Side-chain edits in a minibinder for a LuxR family response regulator

The surface covered by the binder consisted of helices and adjoining loops, with hydrophobic side chains lying among charged ones. It belonged to a LuxR family response regulator from Nitrospirota, and the binder was a helical protein of 81 residues. All structures and effects on binding were computed, and none was measured.

Target sequence: MSGTLAMDACQDLPPAKADVRILLADDHALLRRGLREFLRDFLVEDGLTPDIVETTSARHAIDHIRTGAWDLVILDLNLPDMPGLEVLRILKSLRPALPVLVVSIYAEEHYSARAIRAGALGYLTKERGPQELRLAVSRILQGGHYLPSPETEHSLDEGPHRNGSSPDTLPATLSDREIEVLQWIAQGRRLTEIAEQLNLSIKTVSTYRSRLLIKLGMRTTAELIRYALDQQLV

Starting binder sequence: SPDAVYFVLKYLNQLLQNPPEAYGRPINKLKALFEKYNLSKKEKKALRKIIKYGEDKKAKGEKASPKILMKLGEEFLAAYR

Co-folded model of the target and the binder:
């Protein structure tokens, strides 16, 4: 019966037929509002009638994708309830043709290739500014893709690497959550803080740290921090 | 301009998310927007209120109020529109 009430409210709104429907999944309230206002303004300037729906959690983003029709998802990797690359994989599993643009605080060198392999059509850091967001959205809505830099685009265009000449690439054996935990460790966060931030038990975070040590051939958290700094994860 | 709106709200969000000892950088970024963008008289007034609030909280070592930060963001948006 709650759906009936929501349906009644939607029927009372003057929903112009939207030319483009975008899901914006980001947990940062003021930044998300700024992104929404910017997206609305430039899409209207381009002659479109946008419908931009905001969500703050992975669970709600997945629910929206299951139940609605969308032209684009703008996905923050730093959602509170699920690793962002895992969310991306779920969204692409549910809707393989749905364009997803990842917008993240994480450096392109370490996440963009993983996001593209997981099915994202673009990767953009929040530091790039709104004009690059405009360019990325425009290209993707026209059926293209957007890479974060010529260096990243060049690397992907070369195909298989003869010599593994991309020293910034993390080992492929690291899972998305392991990489996320590594980045938090590199920032000097305690395991209790990481557990709270990621909504995990301390035991679970400790397990990820142990897997990192094994997969990277290291013995101590200090070695993980040095490795992450050497890889410019922070 | 739409770019200015994005950056104002981005840096205001950093005040929302960070403790007072980290307010210096976003405040300085907000101040730089006066020179980077051609802001309207209303936008400048709203932005000065944001900066003054952030500076007051930084000086006192107090966390900015989420309610006040959201209100200040809405006031800037109203000035923009």

At the start, binder helix 1 lay across the target segments from His28 to Phe38 and from Lys126 to Gln131. Helix 4 and the binder's tail met target Leu30, Arg33, Glu37 and Asp41. Each variant was made from and compared with the reference, meaning the best design up to that point.

The Asp3→Tyr variant showed essentially unchanged predicted binding. In helix 1, the aspartate had rested on target Pro130 and hydrogen-bonded to Gln131. Tyrosine touched both and reached target Phe38, but the hydrogen bond disappeared, as did the contact of binder Leu77 with target Arg33. Gains and losses may have cancelled, and the edit was not kept.

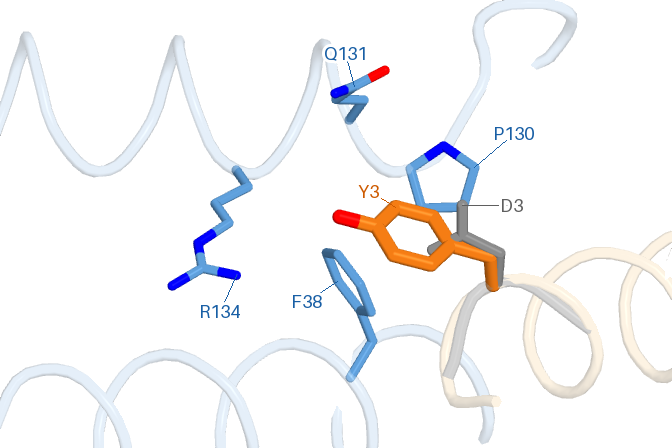
Asp3→Tyr is shown with target Phe38, Pro130, Gln131 and Arg134, with the old side chain gray, the new one orange and target residues blue. Each close-up shows one of several predicted models, with close polar atoms joined by dashes; the text counts only contacts that most of the models share.

Following Asn13→Gly, the binder was predicted to bind about as strongly as before. This helix 1 asparagine had lain against target His28 and Leu30, whereas glycine only grazed Leu30. Those contacts apparently contributed little in the starting design, which remained the reference.

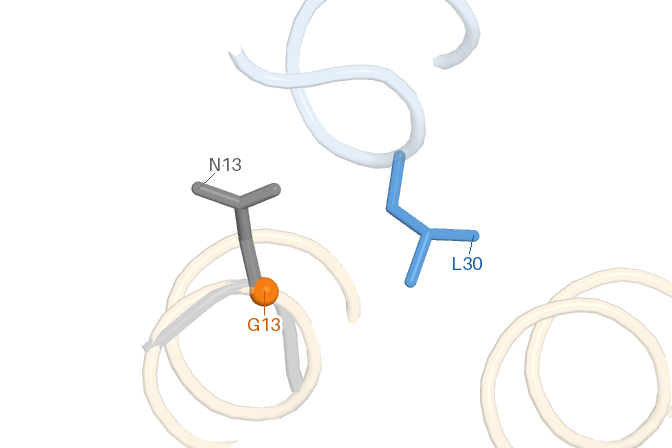
Asn13→Gly is shown beside target Leu30.

The predicted outcome of Leu9→Tyr was a large improvement, and this variant became the reference. Both side chains sat in helix 1 against target Leu30, Arg33 and Gly34. Glycine leaves room on a helix surface, which a broad ring may have covered better. Elsewhere, binder Tyr6 exchanged target Leu31 for Phe38, binder Leu69 reached target Leu30, and binder Tyr80 settled against target Asp41. The gain came despite losing the hydrogen bond from Tyr6 to the target Lys126 backbone and the salt bridge from binder Lys10 to target Glu127.

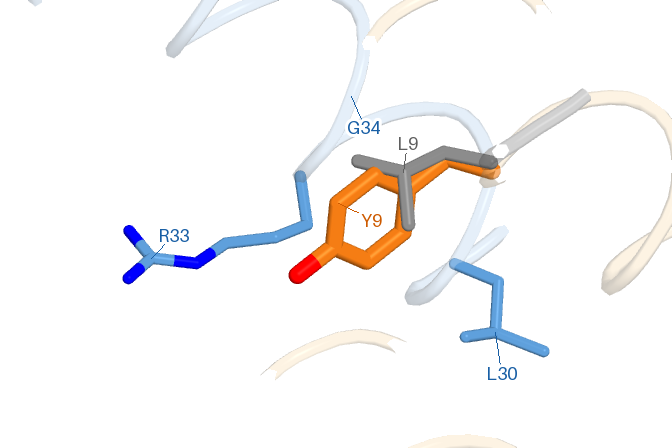
Leu9→Tyr is shown with target Leu30, Arg33 and Gly34.

Computed against the reference, Pro2→Glu was negative for binding and was dropped. At the start of helix 1, glutamate retained proline's contacts with target Phe38 and Asp41 and formed a salt bridge with Arg134, but it also approached target Glu45. Repulsion between like charges may have outweighed the new bridge. Binder Tyr80 also lost its packing against target Asp41.

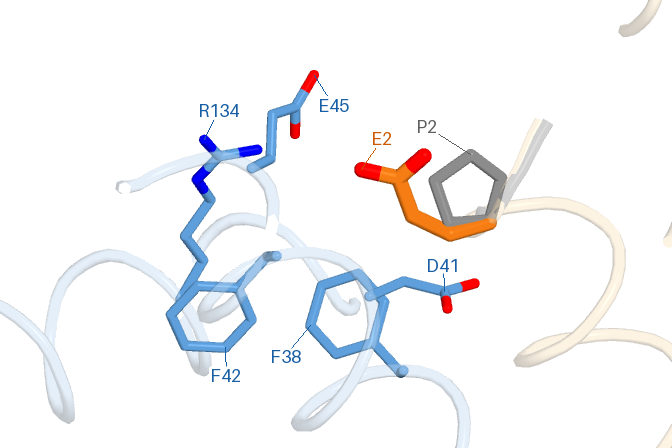
Pro2→Glu is shown with target Phe38, Asp41, Phe42, Glu45 and Arg134.

The Gln17→Leu/Met70→Val/Leu77→Tyr variant showed greatly reduced predicted binding and was discarded. In the reference, Gln17 of helix 1 had brushed target His28, while in helix 4 Met70 had covered target Ala29 and Leu30 and Leu77 had met target Glu37. The variant could not be placed reliably on the target, so neither a particular contact nor a single edit could be blamed.

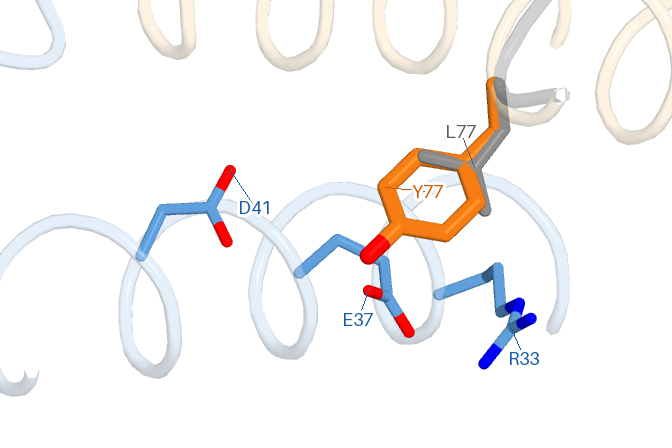
Leu77→Tyr is overlaid on the earlier design's pose, with target Arg33, Glu37 and Asp41.

Following Glu74→Asp, modelled binding stayed about the same, and the reference stood. Either acid at this helix 4 position formed a salt bridge with target Arg33, suggesting that the pairing tolerated a shorter side chain.

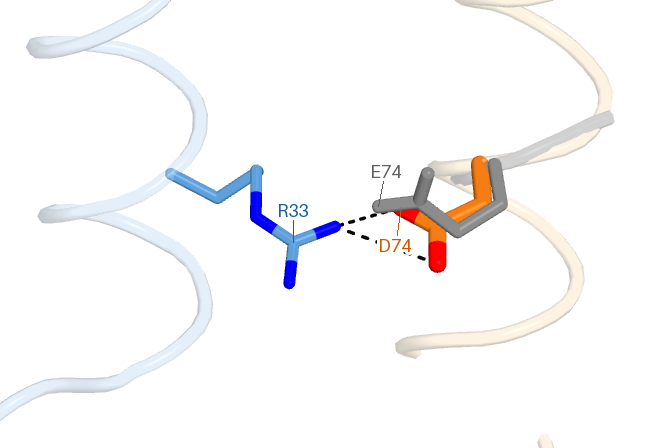
Glu74→Asp is shown with target Arg33.

The outcome of Leu12→Pro was a large loss of predicted binding, so leucine stayed. It had nestled against target Leu30, which proline scarcely reached, and binder Lys10 lost a hydrogen bond to the target Glu127 backbone. Proline lacks the amide hydrogen that a helix needs, so it may have distorted helix 1 as well as removing hydrophobic contact.

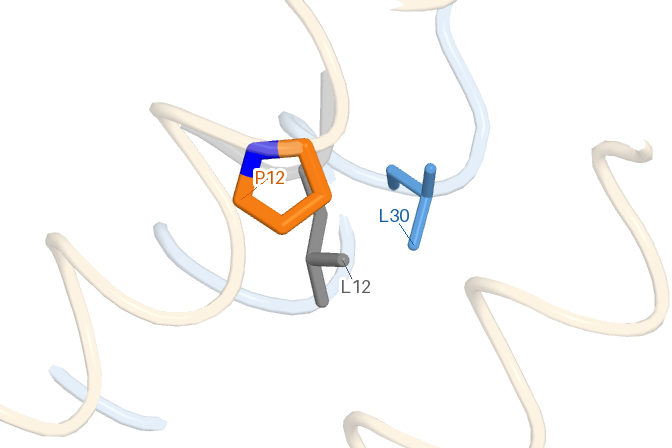
Leu12→Pro is shown beside target Leu30.

Compared with the reference, Gln17→Tyr was computed to weaken binding and was set aside. Tyrosine leaned on target His28, which glutamine had only skimmed. The contacts did not explain the loss, a reminder that fuller contact need not be favorable.

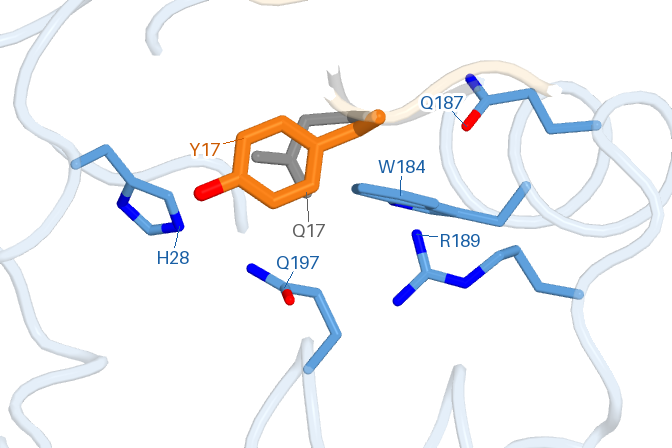
Gln17→Tyr is shown with target His28, Trp184, Gln187, Arg189 and Gln197.

The Asp3→Tyr/Leu16→Ala/Pro66→Glu variant showed improved predicted binding, and all three edits were carried forward. Binder Tyr3 lay against target Phe38, Pro130 and Gln131, replacing the hydrogen bond to Gln131 with one to target Arg134. In helix 1, Ala16 gave up most of leucine's contact with target Leu30, while binder Asn13 gained contact there. In helix 4, Glu66 lightly touched target Ala29 and Leu30, where proline had made no lasting contact. Asp3→Tyr alone had been neutral in the starting design, so the gain could be assigned only to the combination.

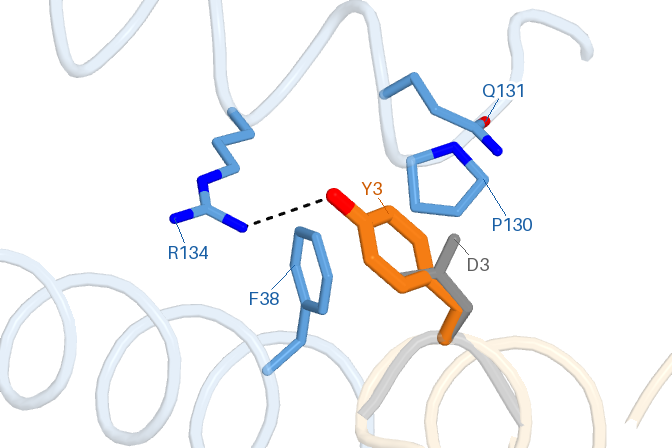
Asp3→Tyr is shown with target Phe38, Pro130, Gln131 and Arg134.

Following Ala32→Lys, the binder was expected to bind about as well as before. Neither residue at this helix 2 position made sustained contact with the target, which probably explained the indifference. The edit was not retained.

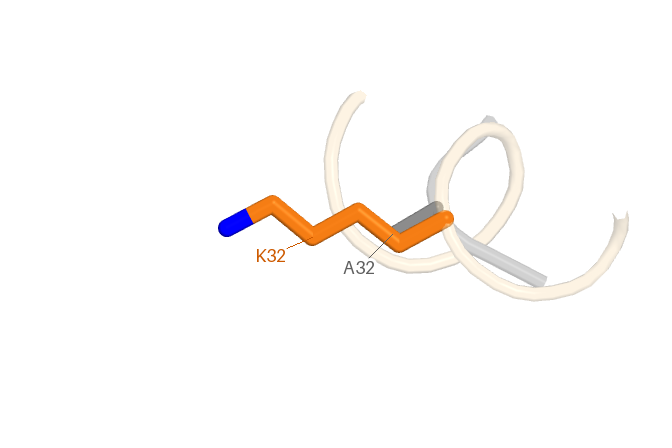
Ala32→Lys is shown with no target residue near enough to draw.

The predicted outcome of Arg25→Glu/Glu66→Asp/Leu69→Pro was a loss, leaving the reference in place. Binder position 25, in helix 2, lost its faint contact with target Glu127, and position 66 withdrew from target Ala29 and Leu30. Binder Pro69 still met target Leu30, as leucine had. Strain from a proline in helix 4 was a plausible cause, although that edit was not isolated.

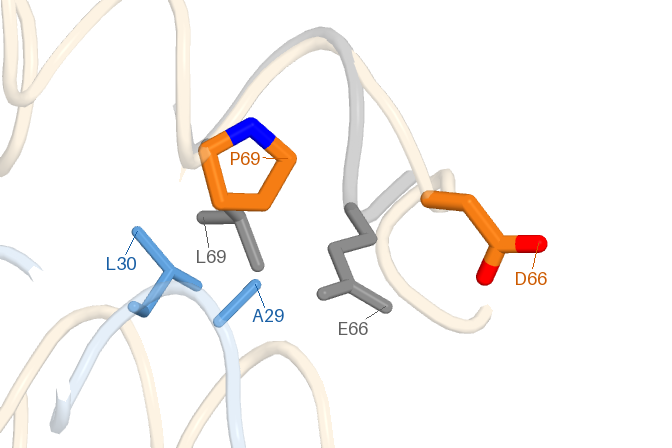
Leu69→Pro and Glu66→Asp are shown with target Ala29 and Leu30.

Computed against the reference, Lys10→Arg/Leu12→Phe/Glu66→Asn was strongly negative for binding and was rejected. In helix 1, Arg10 preserved lysine's hydrogen bond to the target Lys126 backbone and added packing and a salt bridge with Glu127. Binder Phe12 stayed on target Leu30, but binder Asn13 lost that contact and Asn66 had no stable partner. The larger side chains may have crowded the interface, though their separate effects were unknown.

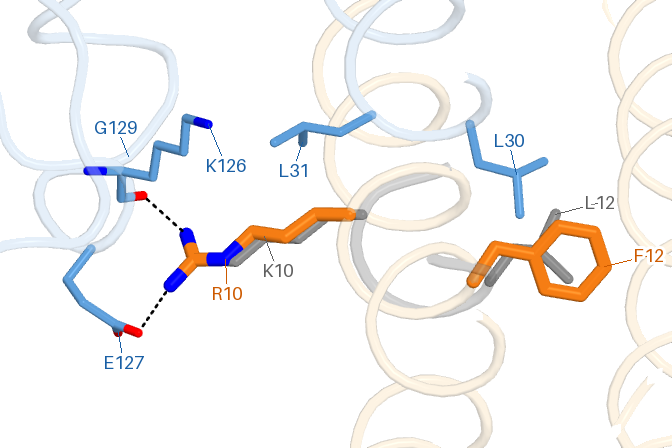
Lys10→Arg and Leu12→Phe are shown with target Leu30, Leu31, Lys126, Glu127 and Gly129.

The Asn13→Leu variant showed sharply reduced predicted binding and was not kept. Asparagine had by then lain against target Leu30 and Leu31, whereas leucine met only Leu30. Binder Gln17 also came away from target His28, and binder Leu69 from target Leu30. Since glycine had been tolerated here in the starting design, leucine's bulk seemed a likelier problem than the missing amide.

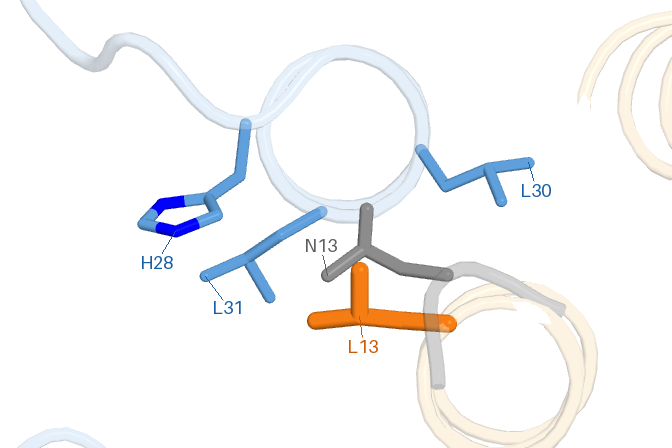
Asn13→Leu is shown with target His28, Leu30 and Leu31.

Following Phe7→Glu, the binder was predicted to bind more strongly, and it became the reference. Both residues touched target Pro130 from helix 1, so the visible differences lay with their neighbors. Binder Tyr6 gained contact with target Leu31 and Leu133, and binder Lys10 gained a hydrogen bond to the target Arg128 backbone. Removing the ring may have let the helix sit more snugly.

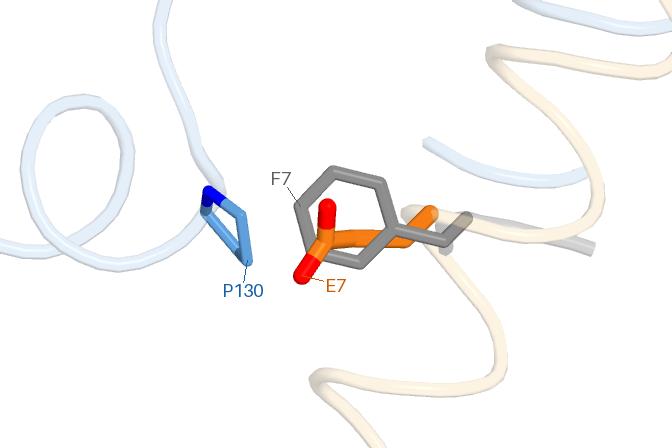
Phe7→Glu is shown beside target Pro130.

For Arg25→Glu alone, the predicted outcome was no appreciable change, and arginine stayed. In this reference it had formed a salt bridge with target Glu127, whereas glutamate had no regular contact. The bridge appeared dispensable, which also hinted that the helix 4 edits had caused the earlier loss involving Arg25→Glu.

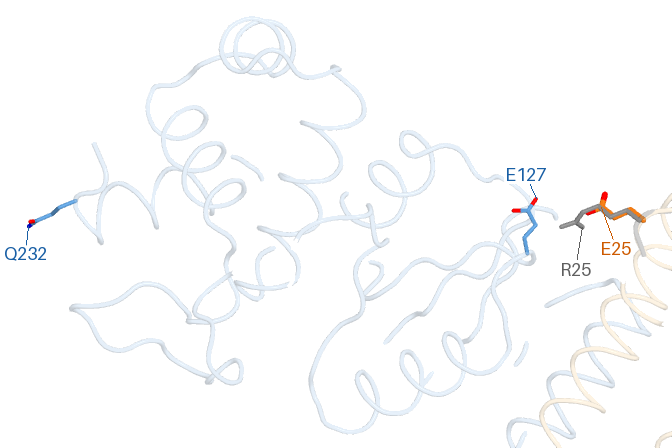
Arg25→Glu is shown with target Glu127 and Gln232.

Set against the reference, Pro2→Asn/Leu12→Phe/Asn18→Met was computed to reduce binding and was dropped. Binder Asn2 kept proline's contact with target Asp41 but lost Phe38, and binder loop position 18 remained off the interface. Binder Phe12 again met target Leu30, which binder Asn13 left and binder Glu66 now pressed against. Either lost packing at position 2 or crowding at position 12 could have contributed.

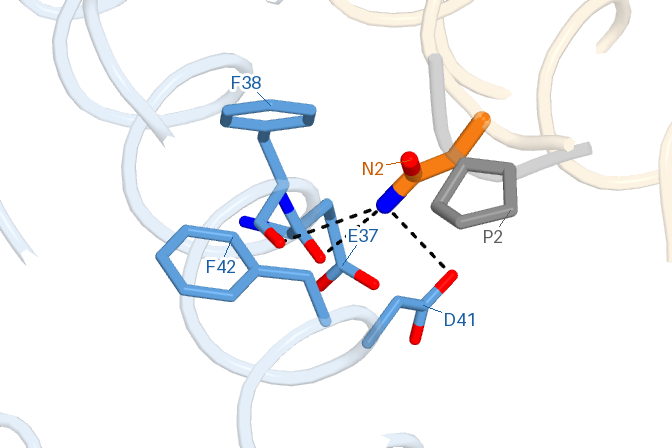
Pro2→Asn is shown with target Glu37, Phe38, Asp41 and Phe42.

The Arg25→Ser variant showed about the same predicted binding and was not adopted. Serine gave up the salt bridge to target Glu127 and put nothing in its place, again suggesting that this helix 2 contact mattered little.

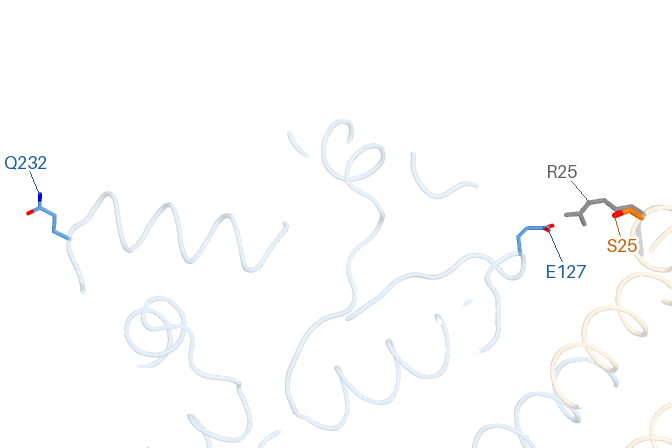
Arg25→Ser is shown with target Glu127 and Gln232.

Following Lys10→Trp/Glu74→Asp/Tyr80→Arg, the binder was predicted to bind more weakly, and the reference stood. Binder Trp10 touched target Leu31 and Lys126 but lacked lysine's hydrogen bonds to the backbone of Glu127 and Arg128, and binder Tyr6 lost target Leu31. In helix 4, Arg80 replaced tyrosine's packing and hydrogen bond at target Asp41 with a salt bridge. Binder Asp74 still paired with target Arg33 and had earlier been neutral alone, making the other two edits likelier causes.

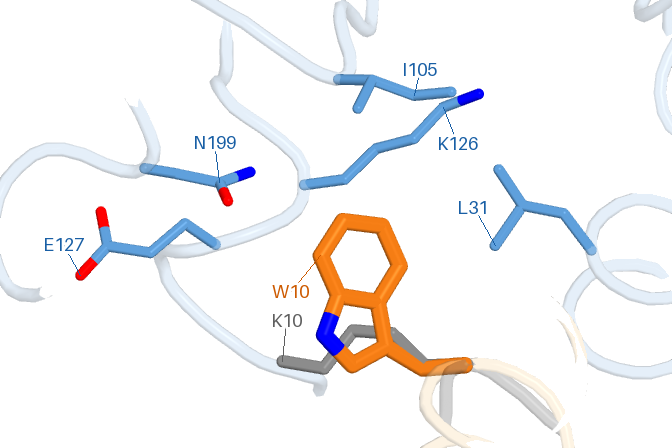
Lys10→Trp is shown with target Leu31, Ile105, Lys126, Glu127 and Asn199.

The best design overall carried Asp3→Tyr/Phe7→Glu/Leu9→Tyr/Leu16→Ala/Pro66→Glu. Its predicted binding was far better than that of the start, and its interface was modelled with confidence.

Its sequence: SPYAVYEVYKYLNQLAQNPPEAYGRPINKLKALFEKYNLSKKEKKALRKIIKYGEDKKAKGEKASEKILMKLGEEFLAAYR

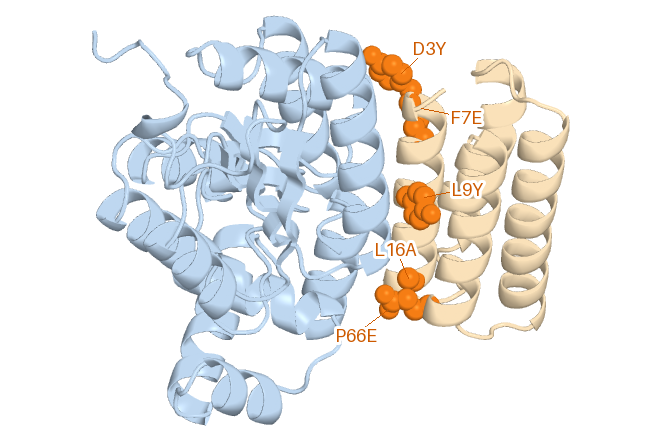
The whole complex is shown with the target pale blue, the binder pale orange and the side chains that differ from the start as orange spheres.

Taken together, the predictions favored an interface carried by binder helix 1. The clearest preferences were tyrosine at position 9, over target Leu30, Arg33 and Gly34, and glutamate rather than phenylalanine at position 7, beside target Pro130. The best design also set binder Pro2, Tyr3 and Tyr6 around target Phe38, although Tyr3 helped only in company with Ala16 and Glu66, and Tyr6 was never varied. Binder Lys10 offered a flexible hydrogen-bond donor to the target loop backbone, while Leu12, Leu69, Met70 and a compact residue at position 13 surrounded target Leu30. Along the polar edge, either acid at binder position 74 suited target Arg33, and binder Tyr80 and Arg81 met target Asp41 and Glu37, respectively.

The predictions disfavored proline at binder position 12, leucine at 13, tyrosine at 17 and glutamate at 2, near the target's acidic residues. Larger side chains at positions 10 and 12 and proline at 69 were also suspect, though seen only in combined edits. The helix 2 edits made little difference, and an extra salt bridge was no guarantee of a gain. What the predictions appeared to favor most was a close, uncrowded fit along helix 1.